Editing a nanobody against a Filarioidea KIX domain

An aspartate stands out at this binding site, a negative charge beside a largely hydrophobic stretch of helical surface. It belongs to our target, a Mediator complex subunit 15 KIX domain-containing protein from Filarioidea. Every structure and outcome here is a computational prediction, and none comes from experiment.

Target sequence: MFPWRQELSRERRLFILQRIRLILISGRCSWAQAIPSIDLHASLVAAERRAYDHARTFDSYVCLIFTFASHEARRRLQLQQRQQQMQEREVRGELSSDVSENAQL

Starting nanobody: QVQLVESGGGLVQAGDSLRLSCAASGRTLDLYKMGWFRQAPGKERERVASILLIVDTTDYADSVKGRFTISRDNAKRTLYLQMNTLKPEDTAVYYCAARDTNLPRYWGQGTQVTVSS

Co-folded model of the target and the binder:
């Protein structure tokens, strides 16, 4: 456990996360605007937890939240795109659906 | 796009004070951190002071702690560095820097500070 955490209450962590969310939604942050708001929230929660566990200083904790959240948001967008592509293949392949059913074995 | 323009540099004597300004323009709403760096001839650029804009938390290099103060004016979108008790070893080009939520770092052009004995 790094020493800077001793002064960082649960309430303060939530306050910092809320402040970060405000700047992301009030500005024109491209990666934050590319995903639904529920995924942004989830990305920030995951990023804050990861930053809390890894940061050696409070300054790096804040900076890492932005870094980790942008990476998590990108990961979620890529997974959504892969799922959408798979669903589009399944729709296009429904006229030849026997192949799709055999693949589930 | 953020533009940073430094001013306030100059030639002063040891023990003098000097205040640097950094005017920020463009899409500044996404900035979460600003700071001052300096680079003396033949040395690597080093962080002097920084401020986290979301919570107004400041940090200083040990070499300037107690002598330098970073501050900002949100209304003017201006970052300041108050430099007191200047020493010859403070001689450098001072750069304003900012980080935004899209993760690039922006740099100003720099302003020369020269402290003579």
């Amino acid at each position: 456990m790094f020493p800077w955490r001793q002064e960082l209450s649960r309430e303060r962590r939530l306050f910092i996360l809320q402040r970060i969310r405000l700047i992301l939604i009030s500005g024109r942050c491209s990666w934050a605007q590319a995903i639904p708001s529920i995924d942004l929230h989830a990305s920030l929660v995951a990023a804050e937890r990861r930053a809390y566990d890894h940061a050696r200083t409070f300054d790096s904790y804040v900076c890492l939240i932005f870094t980790f959240a942008s990476h998590e948001a990108r990961r979620r967008l890529q997974l959504q795109q892969r799922q959408q592509q798979m669903q589009e293949r399944e729709v296009r392949g429904e006229l030849s659906s026997d192949v799709s059913e055999n693949a589930q074995l | 796009q953020v533009q940073l323009v430094e001013s306030g540099g100059g030639l002063v004597q040891a023990g003098d004070s000097l205040r640097l300004s950094c005017a920020a323009s463009g899409r500044t709403l996404d900035l979460y951190k600003m700071g001052w760096f300096r680079q003396a001839p033949g040395k690597e650029r080093e962080r002097v002071a920084s401020i986290l804009l979301i919570v107004d938390t400041t940090d200083y290099a040990d070499s300037v702690k107690g002598r330098f103060t970073i501050s900002r004016d949100n209304a003017k979108r201006t970052l300041y560095l108050q430099m007191n008790t200047l020493k010859p070893e403070d001689t450098a080009v001072y750069y304003c820097a900012a980080r935004d939520t899209n993760l690039p770092r922006y740099w100003g052009q720099g302003t020369q500070v020269t402290v003579s004995s």

Residues are numbered sequentially along each chain, with no antibody numbering scheme. Initially, the binder's CDR1 loop reaches the target's Asp59, Cys63 and Arg28, CDR2 lies by Phe58 and Val62, and CDR3 runs from Phe66 to Cys29, Ser30 and Trp31. Each round edits the baseline, the best design so far.

Round 1. Problem: Is the target predicted to be bound less tightly after the binder edits Thr57 to Ile and Thr101 to Val? Solution: Yes, far less tightly. Thr57 in CDR2 rests on the target's Phe58, while Thr101 in CDR3 nestles among its Ile23, Leu24, Cys29 and Phe66. Both edits trade a hydroxyl for hydrocarbon, which looks reasonable beside such partners. Yet the variant has no reliable placement, so contacts cannot explain the loss.

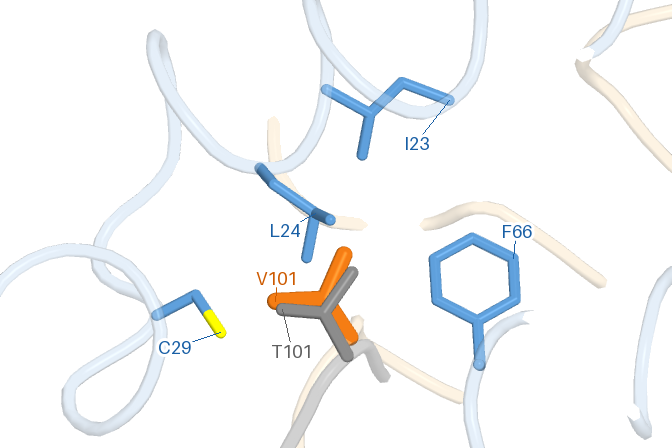
Thr101 to Val near the target's Ile23, Leu24, Cys29 and Phe66, with the old side chain gray, the new one orange and target residues blue. Here and below, any dashes link polar atoms that lie close in one sampled model; a bond that most other predictions lack is treated as absent in the text.

Round 2. Problem: Should Tyr32 to Ile, Lys33 to Arg and Arg99 to Val be avoided in the binder? Solution: Together, yes: predicted binding drops steeply. In CDR1, Tyr32 covers the target's Cys63 and Phe66, and Lys33 forms a salt bridge with its Asp59. Arg99 in CDR3 only grazes Cys63. Arginine preserves the charge at 33 and isoleucine removes the ring at 32, but the complex is too uncertain to assign blame.

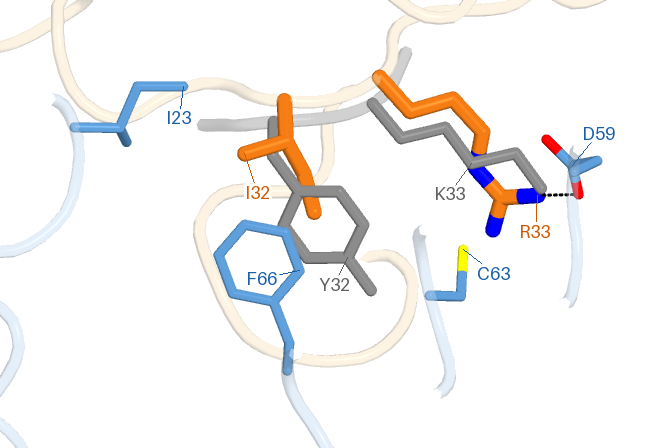
Tyr32 to Ile and Lys33 to Arg near the target's Asp59, Cys63 and Phe66.

Round 3. Problem: True or false: with Tyr32 to Met, Ile54 to Val and Thr57 to Met, the binder is expected to fall behind the baseline. Solution: True, by a long way. Ile54 in CDR2 touches the target's Ile20 and Val62, and its backbone hydrogen-bonds to Arg19. Valine shortens this side chain, while flexible methionines replace a ring and a small polar group. No dependable binding geometry emerges, and the effects cannot be separated.

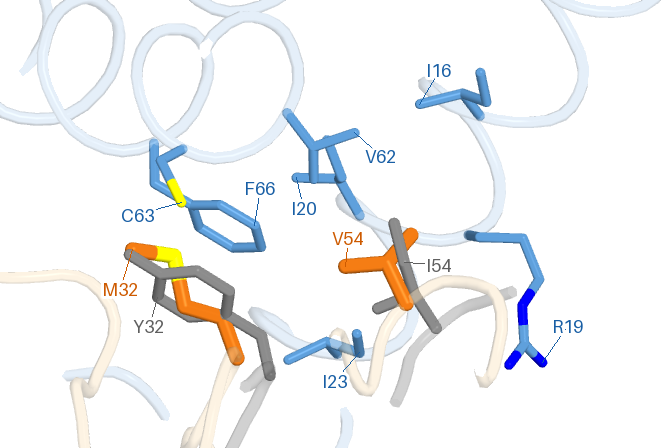
Ile54 to Val and Tyr32 to Met near the target's Arg19, Ile20, Val62, Cys63 and Phe66.

Round 4. Problem: What is the predicted verdict on the binder's Asp30 to Tyr, Thr57 to Ile and Asn102 to Leu? Solution: Unfavorable, with much weaker binding. Asp30 in CDR1 hydrogen-bonds to the backbone of the target's Arg28, and Asn102 in CDR3 bonds to the target's Ser30. Leucine's side chain cannot make such bonds, a possible cost, but the model cannot place this variant convincingly.

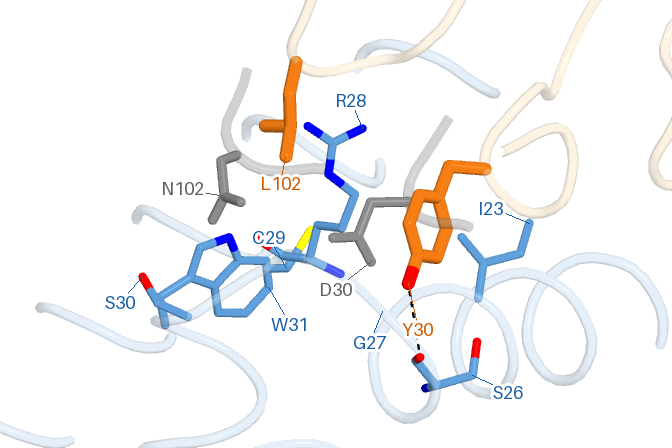
Asp30 to Tyr and Asn102 to Leu near the target's Gly27, Arg28, Cys29 and Ser30.

Round 5. Problem: Does Asp30 to Gly reduce the binder's predicted hold? Solution: No, the hold becomes firmer, and this is the new baseline. Glycine gives up the bond to the target's Arg28 and merely brushes its Ile23 and Gly27. The binder's Arg27 gains a hydrogen bond to that Gly27 backbone, while Thr101 loses touch with the target's Ile23. Perhaps a small, flexible residue lets CDR1 settle more comfortably.

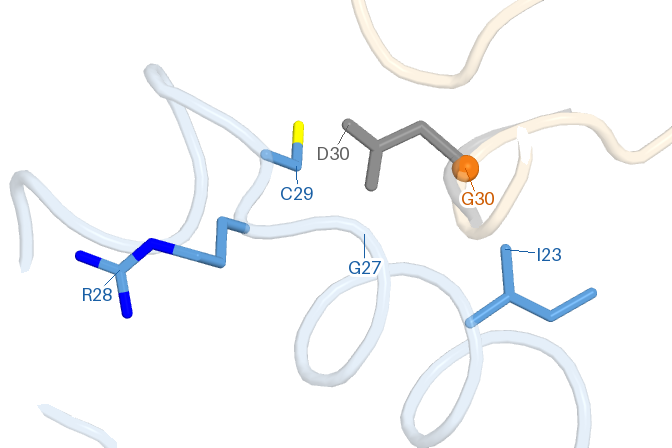
Asp30 to Gly near the target's Ile23, Gly27 and Arg28.

Round 6. Problem: Will modelled binding be looser after the binder edits Tyr32 to Lys, Leu52 to Val and Val55 to Phe? Solution: Yes, much looser. In CDR2, Leu52 lies against the target's Phe58 and Val62, and Val55 also meets Phe58. The edits reshape that hydrophobic pair and put a charge where Tyr32 meets the target's Phe66. Any of them could hurt, and there is no trustworthy structure to consult.

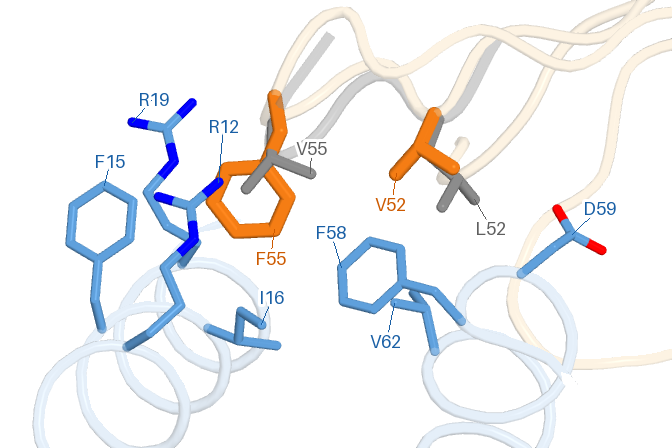
Val55 to Phe and Leu52 to Val, laid onto the earlier design's pose, near the target's Phe15, Phe58 and Val62.

Round 7. Problem: Should the binder's Lys33 to Asn be avoided? Solution: Yes, computed binding falls sharply. Lysine makes the salt bridge with the target's Asp59, whereas the shorter, neutral asparagine only skims Asp59 and Cys63. With no other edit involved, the lost charge pair is the likely cause.

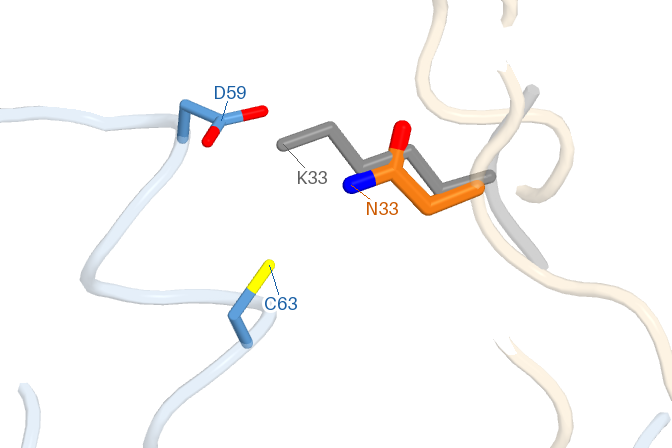
Lys33 to Asn near the target's Asp59 and Cys63.

Round 8. Problem: True or false: with Leu52 to Asn, the binder is predicted to bind less well than the baseline. Solution: True, far less well. An amide of similar size replaces the leucine against the target's Phe58 and Val62, and the binder's position becomes uncertain. We can infer that this patch prefers a hydrophobic partner.

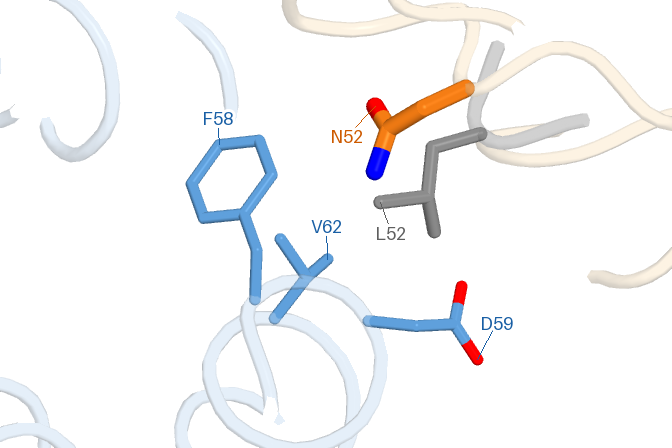
Leu52 to Asn near the target's Phe58, Asp59 and Val62.

Round 9. Problem: What is the computed verdict on the binder's Leu29 to Ser, Thr57 to Asn and Thr101 to Ser? Solution: Favorable, with stronger binding, and all three enter the baseline. Leu29 in CDR1 makes only glancing contacts, whereas Ser29 hydrogen-bonds with the target's Ser26. Asn57 still meets the target's Phe58. Ser101 lets go of the target's Leu24 but keeps Cys29, Phe66 and its backbone bond to Trp31. The new bonding to Ser26 may help, though no edit is tested alone.

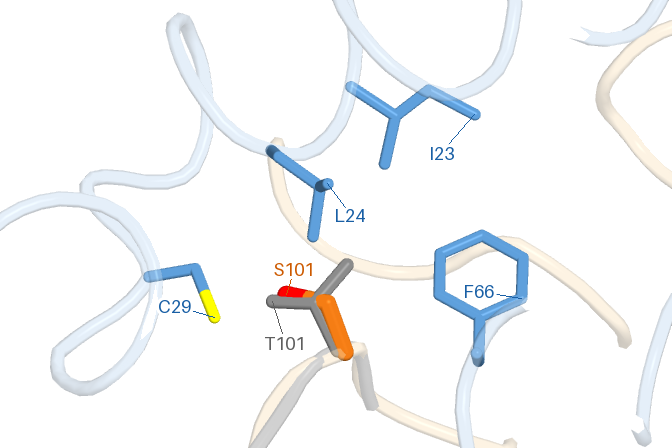
Thr101 to Ser near the target's Leu24, Cys29 and Phe66.

Round 10. Problem: Does Gly30 to Tyr weaken the binder's modelled grip? Solution: Yes, greatly. Tyrosine leans on the target's Gly27, which glycine hardly reaches, but the binder's neighboring Ser29 loses its hydrogen bonds with the target's Ser26. The ring probably nudges the loop out of position, costing more than its contact is worth.

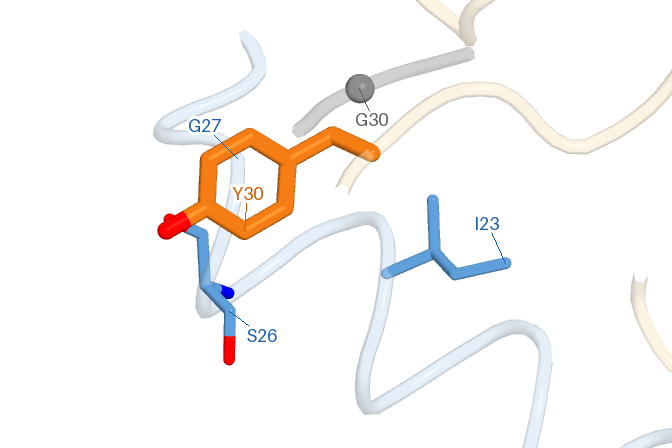
Gly30 to Tyr near the target's Ile23, Ser26 and Gly27.

Round 11. Problem: Is the target expected to be held less tightly after the binder edits Gly30 to His and Leu103 to Asn? Solution: Yes, far less tightly. Histidine also presses on the target's Gly27, and the binder's Ser29 again parts from the target's Ser26. In CDR3, Leu103 lightly touches the target's Thr67 and Ser70, while asparagine finds no lasting partner. The echo of round 10 suggests crowding at 30, although the second edit may contribute.

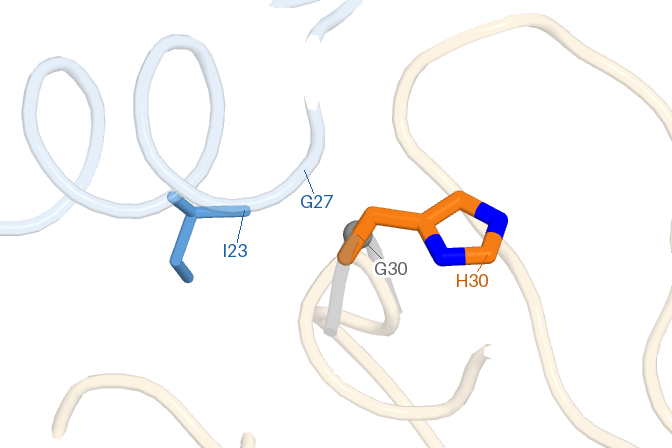
Gly30 to His near the target's Ile23 and Gly27.

Round 12. Problem: Should the binder's Tyr32 to Trp, Leu52 to Asn and Ile54 to Val be avoided? Solution: As a set, yes: predicted binding plunges. Trp32 adds contact with the target's Val62, and Val54 shifts from Ile23 and Val62 toward Ile16. Asn52 trades hydrophobic contact for a hydrogen bond to the target's Asp59. The binder's Leu53 gains a backbone bond to the target's Arg19, but Asn57, Ser101 and Asn102 all lose contacts. Asn52 is a suspect, given its result alone in round 8.

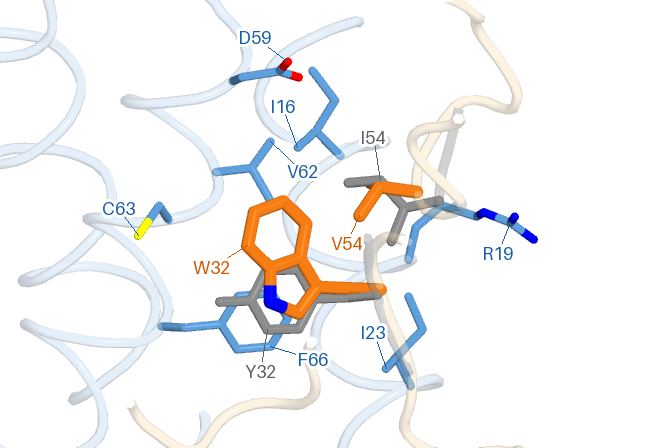
Ile54 to Val and Tyr32 to Trp near the target's Ile16, Arg19, Val62, Cys63 and Phe66.

Round 13. Problem: True or false: with Asn102 to His, the binder's computed affinity falls below the baseline's. Solution: True, it binds less well. Asparagine rests against the target's Cys29 and hydrogen-bonds to both the backbone and side chain of its Ser30. Histidine keeps none of this and just brushes the target's Trp31 and Arg74. The compact amide seems a better fit for this loop.

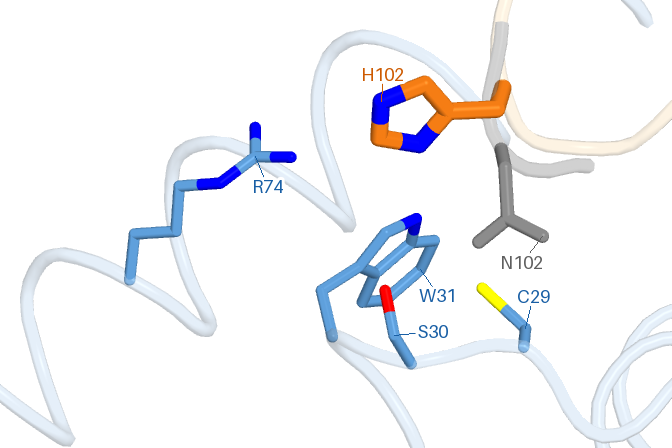
Asn102 to His near the target's Cys29, Ser30, Trp31 and Arg74.

Round 14. Problem: What is the predicted verdict on the binder's Ile54 to Ala? Solution: Unfavorable, with much weaker binding. Isoleucine fills the space among the target's Ile20, Ile23 and Val62, and the alanine variant finds no convincing fit. Alanine could still offer the backbone bond to the target's Arg19, so a lone methyl group probably provides too little hydrophobic bulk.

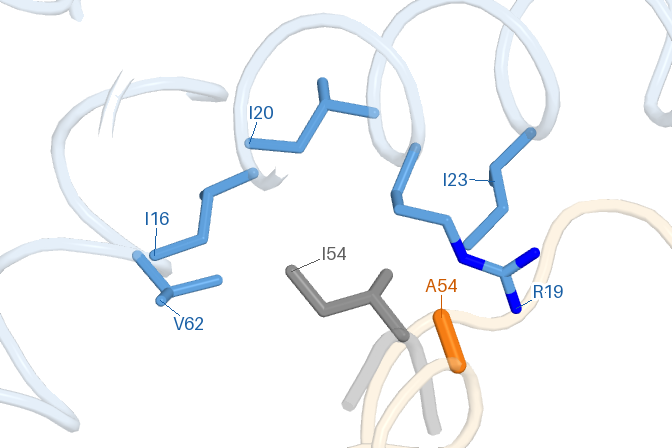
Ile54 to Ala, laid onto the earlier design's pose, near the target's Arg19, Ile20, Ile23 and Val62.

Round 15. Problem: Does Asn102 to Tyr loosen the binder's expected hold? Solution: Yes, severely. Tyrosine retains hydrogen bonds to the target's Ser30 and lies against Ser30 and Trp31, but it leaves Cys29. These contacts do not readily explain so large a loss, though they suggest that bonding to Ser30 is insufficient without the right shape.

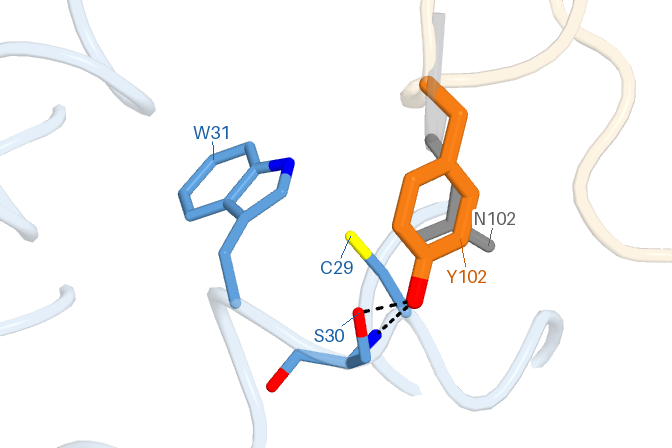
Asn102 to Tyr near the target's Cys29, Ser30 and Trp31.

Round 16. Problem: Will predicted binding be weaker after the binder edits Tyr32 to Phe and Asn102 to Lys? Solution: Yes, weaker. Phenylalanine keeps tyrosine's contacts with the target's Cys63 and Phe66, but Lys102 makes no stable contact. The binder's Ser101 also loses its backbone bond to the target's Trp31, while Ile54 gains contact with Arg19. The damage appears to center on CDR3, although neither edit is isolated.

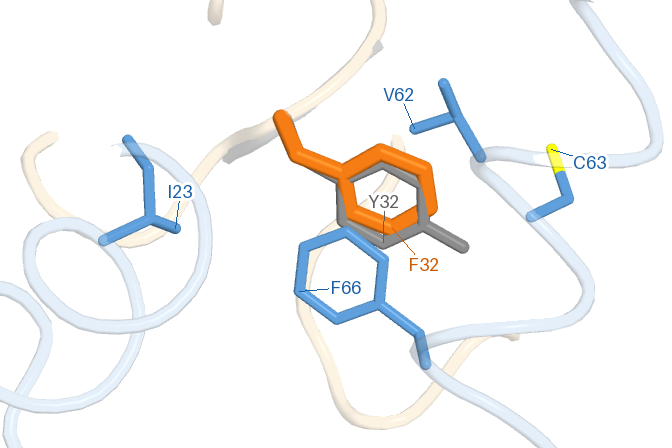
Tyr32 to Phe near the target's Val62, Cys63 and Phe66.

Round 17. Problem: Should the binder's Leu31 to Met and Ile54 to Val be avoided? Solution: No, they boost predicted binding, and both join the baseline. Met31 in CDR1, like leucine, only grazes the target's Ile23. Val54 keeps the backbone bond to the target's Arg19 and the contacts with Ile20 and Val62, exchanging Ile23 for Phe66. Valine may supply enough branched bulk, and its companion edits may explain rounds 3 and 12. Still, neither edit here earns the credit alone.

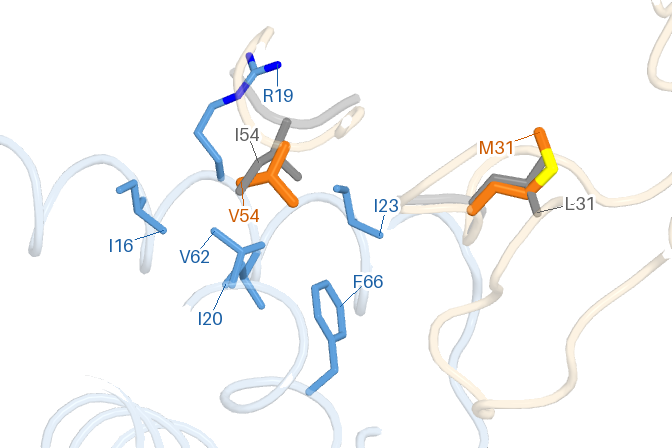
Ile54 to Val and Leu31 to Met near the target's Arg19, Ile20, Ile23, Val62 and Phe66.

Round 18. Problem: True or false: with Tyr32 to Trp, the binder is expected to bind less well than the baseline. Solution: True, binding weakens. Tryptophan keeps the target's Cys63 and Phe66 and also reaches its Ile23. However, the binder's Leu52 loses contact with the target's Asp59, and Ser101 with Phe66. The larger ring may gain surface at its neighbors' expense.

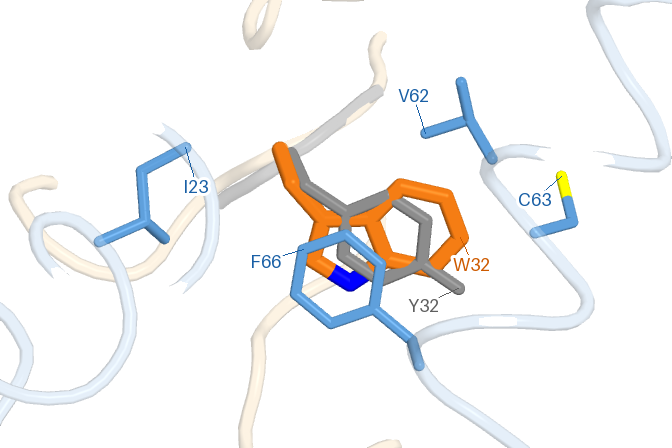
Tyr32 to Trp near the target's Ile23, Cys63 and Phe66.

Round 19. Problem: What is the modelled verdict on the binder's Lys33 to His? Solution: Unfavorable, with far weaker binding. Histidine, shorter and usually neutral, touches the target's Cys63 but forms no salt bridge with Asp59. The binder's Arg27 and Asn102 gain bonds to the target's Gly27 backbone, while Asn102 loses its bond to the Ser30 side chain and Leu103 leaves Phe66. As in round 7, the missing charge pair probably matters most.

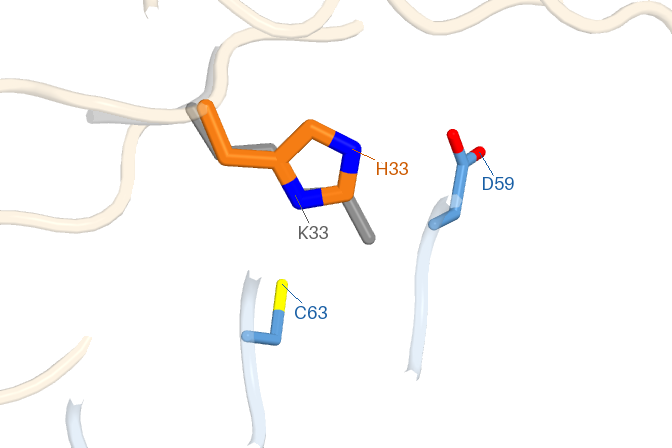
Lys33 to His near the target's Asp59 and Cys63.

The best design overall comes from round 17. It carries Leu29 to Ser, Asp30 to Gly, Leu31 to Met, Ile54 to Val, Thr57 to Asn and Thr101 to Ser. It is predicted to bind far better than the starting nanobody, with a confidently modelled interface.

Final nanobody: QVQLVESGGGLVQAGDSLRLSCAASGRTSGMYKMGWFRQAPGKERERVASILLVVDNTDYADSVKGRFTISRDNAKRTLYLQMNTLKPEDTAVYYCAARDSNLPRYWGQGTQVTVSS

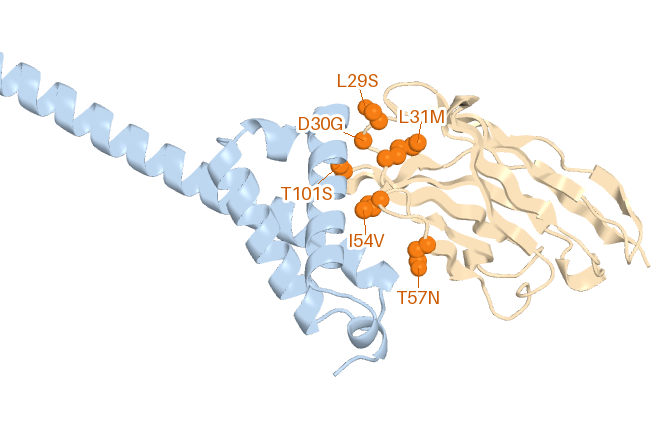
The whole final complex, with the target pale blue, the binder pale orange and side chains that differ from the start as orange spheres.

So what does this target want from a binder? Along its helices, the predictions favor lysine at 33 opposite the target's Asp59, leucine at 52 against Phe58 and Val62, and tyrosine at 32 over Cys63 and Phe66. They favor a branched hydrophobic residue at 54, valine or isoleucine, by the target's Ile20 and Val62, with its backbone bonded to Arg19. The binder's Val55 and Asn57 complete the cover of the target's Phe58, and Leu103 meets Phe66.

Around the target's loop, the predictions favor small residues: glycine at 30, asparagine at 102 bonded to the target's Ser30 and, on less direct evidence, serines at 29 and 101 bonded to the target's Ser26 and Trp31. They argue against rings at 30 or 102, tryptophan at 32, losing the charge at 33, a polar amide at 52 and shrinking 54 to alanine.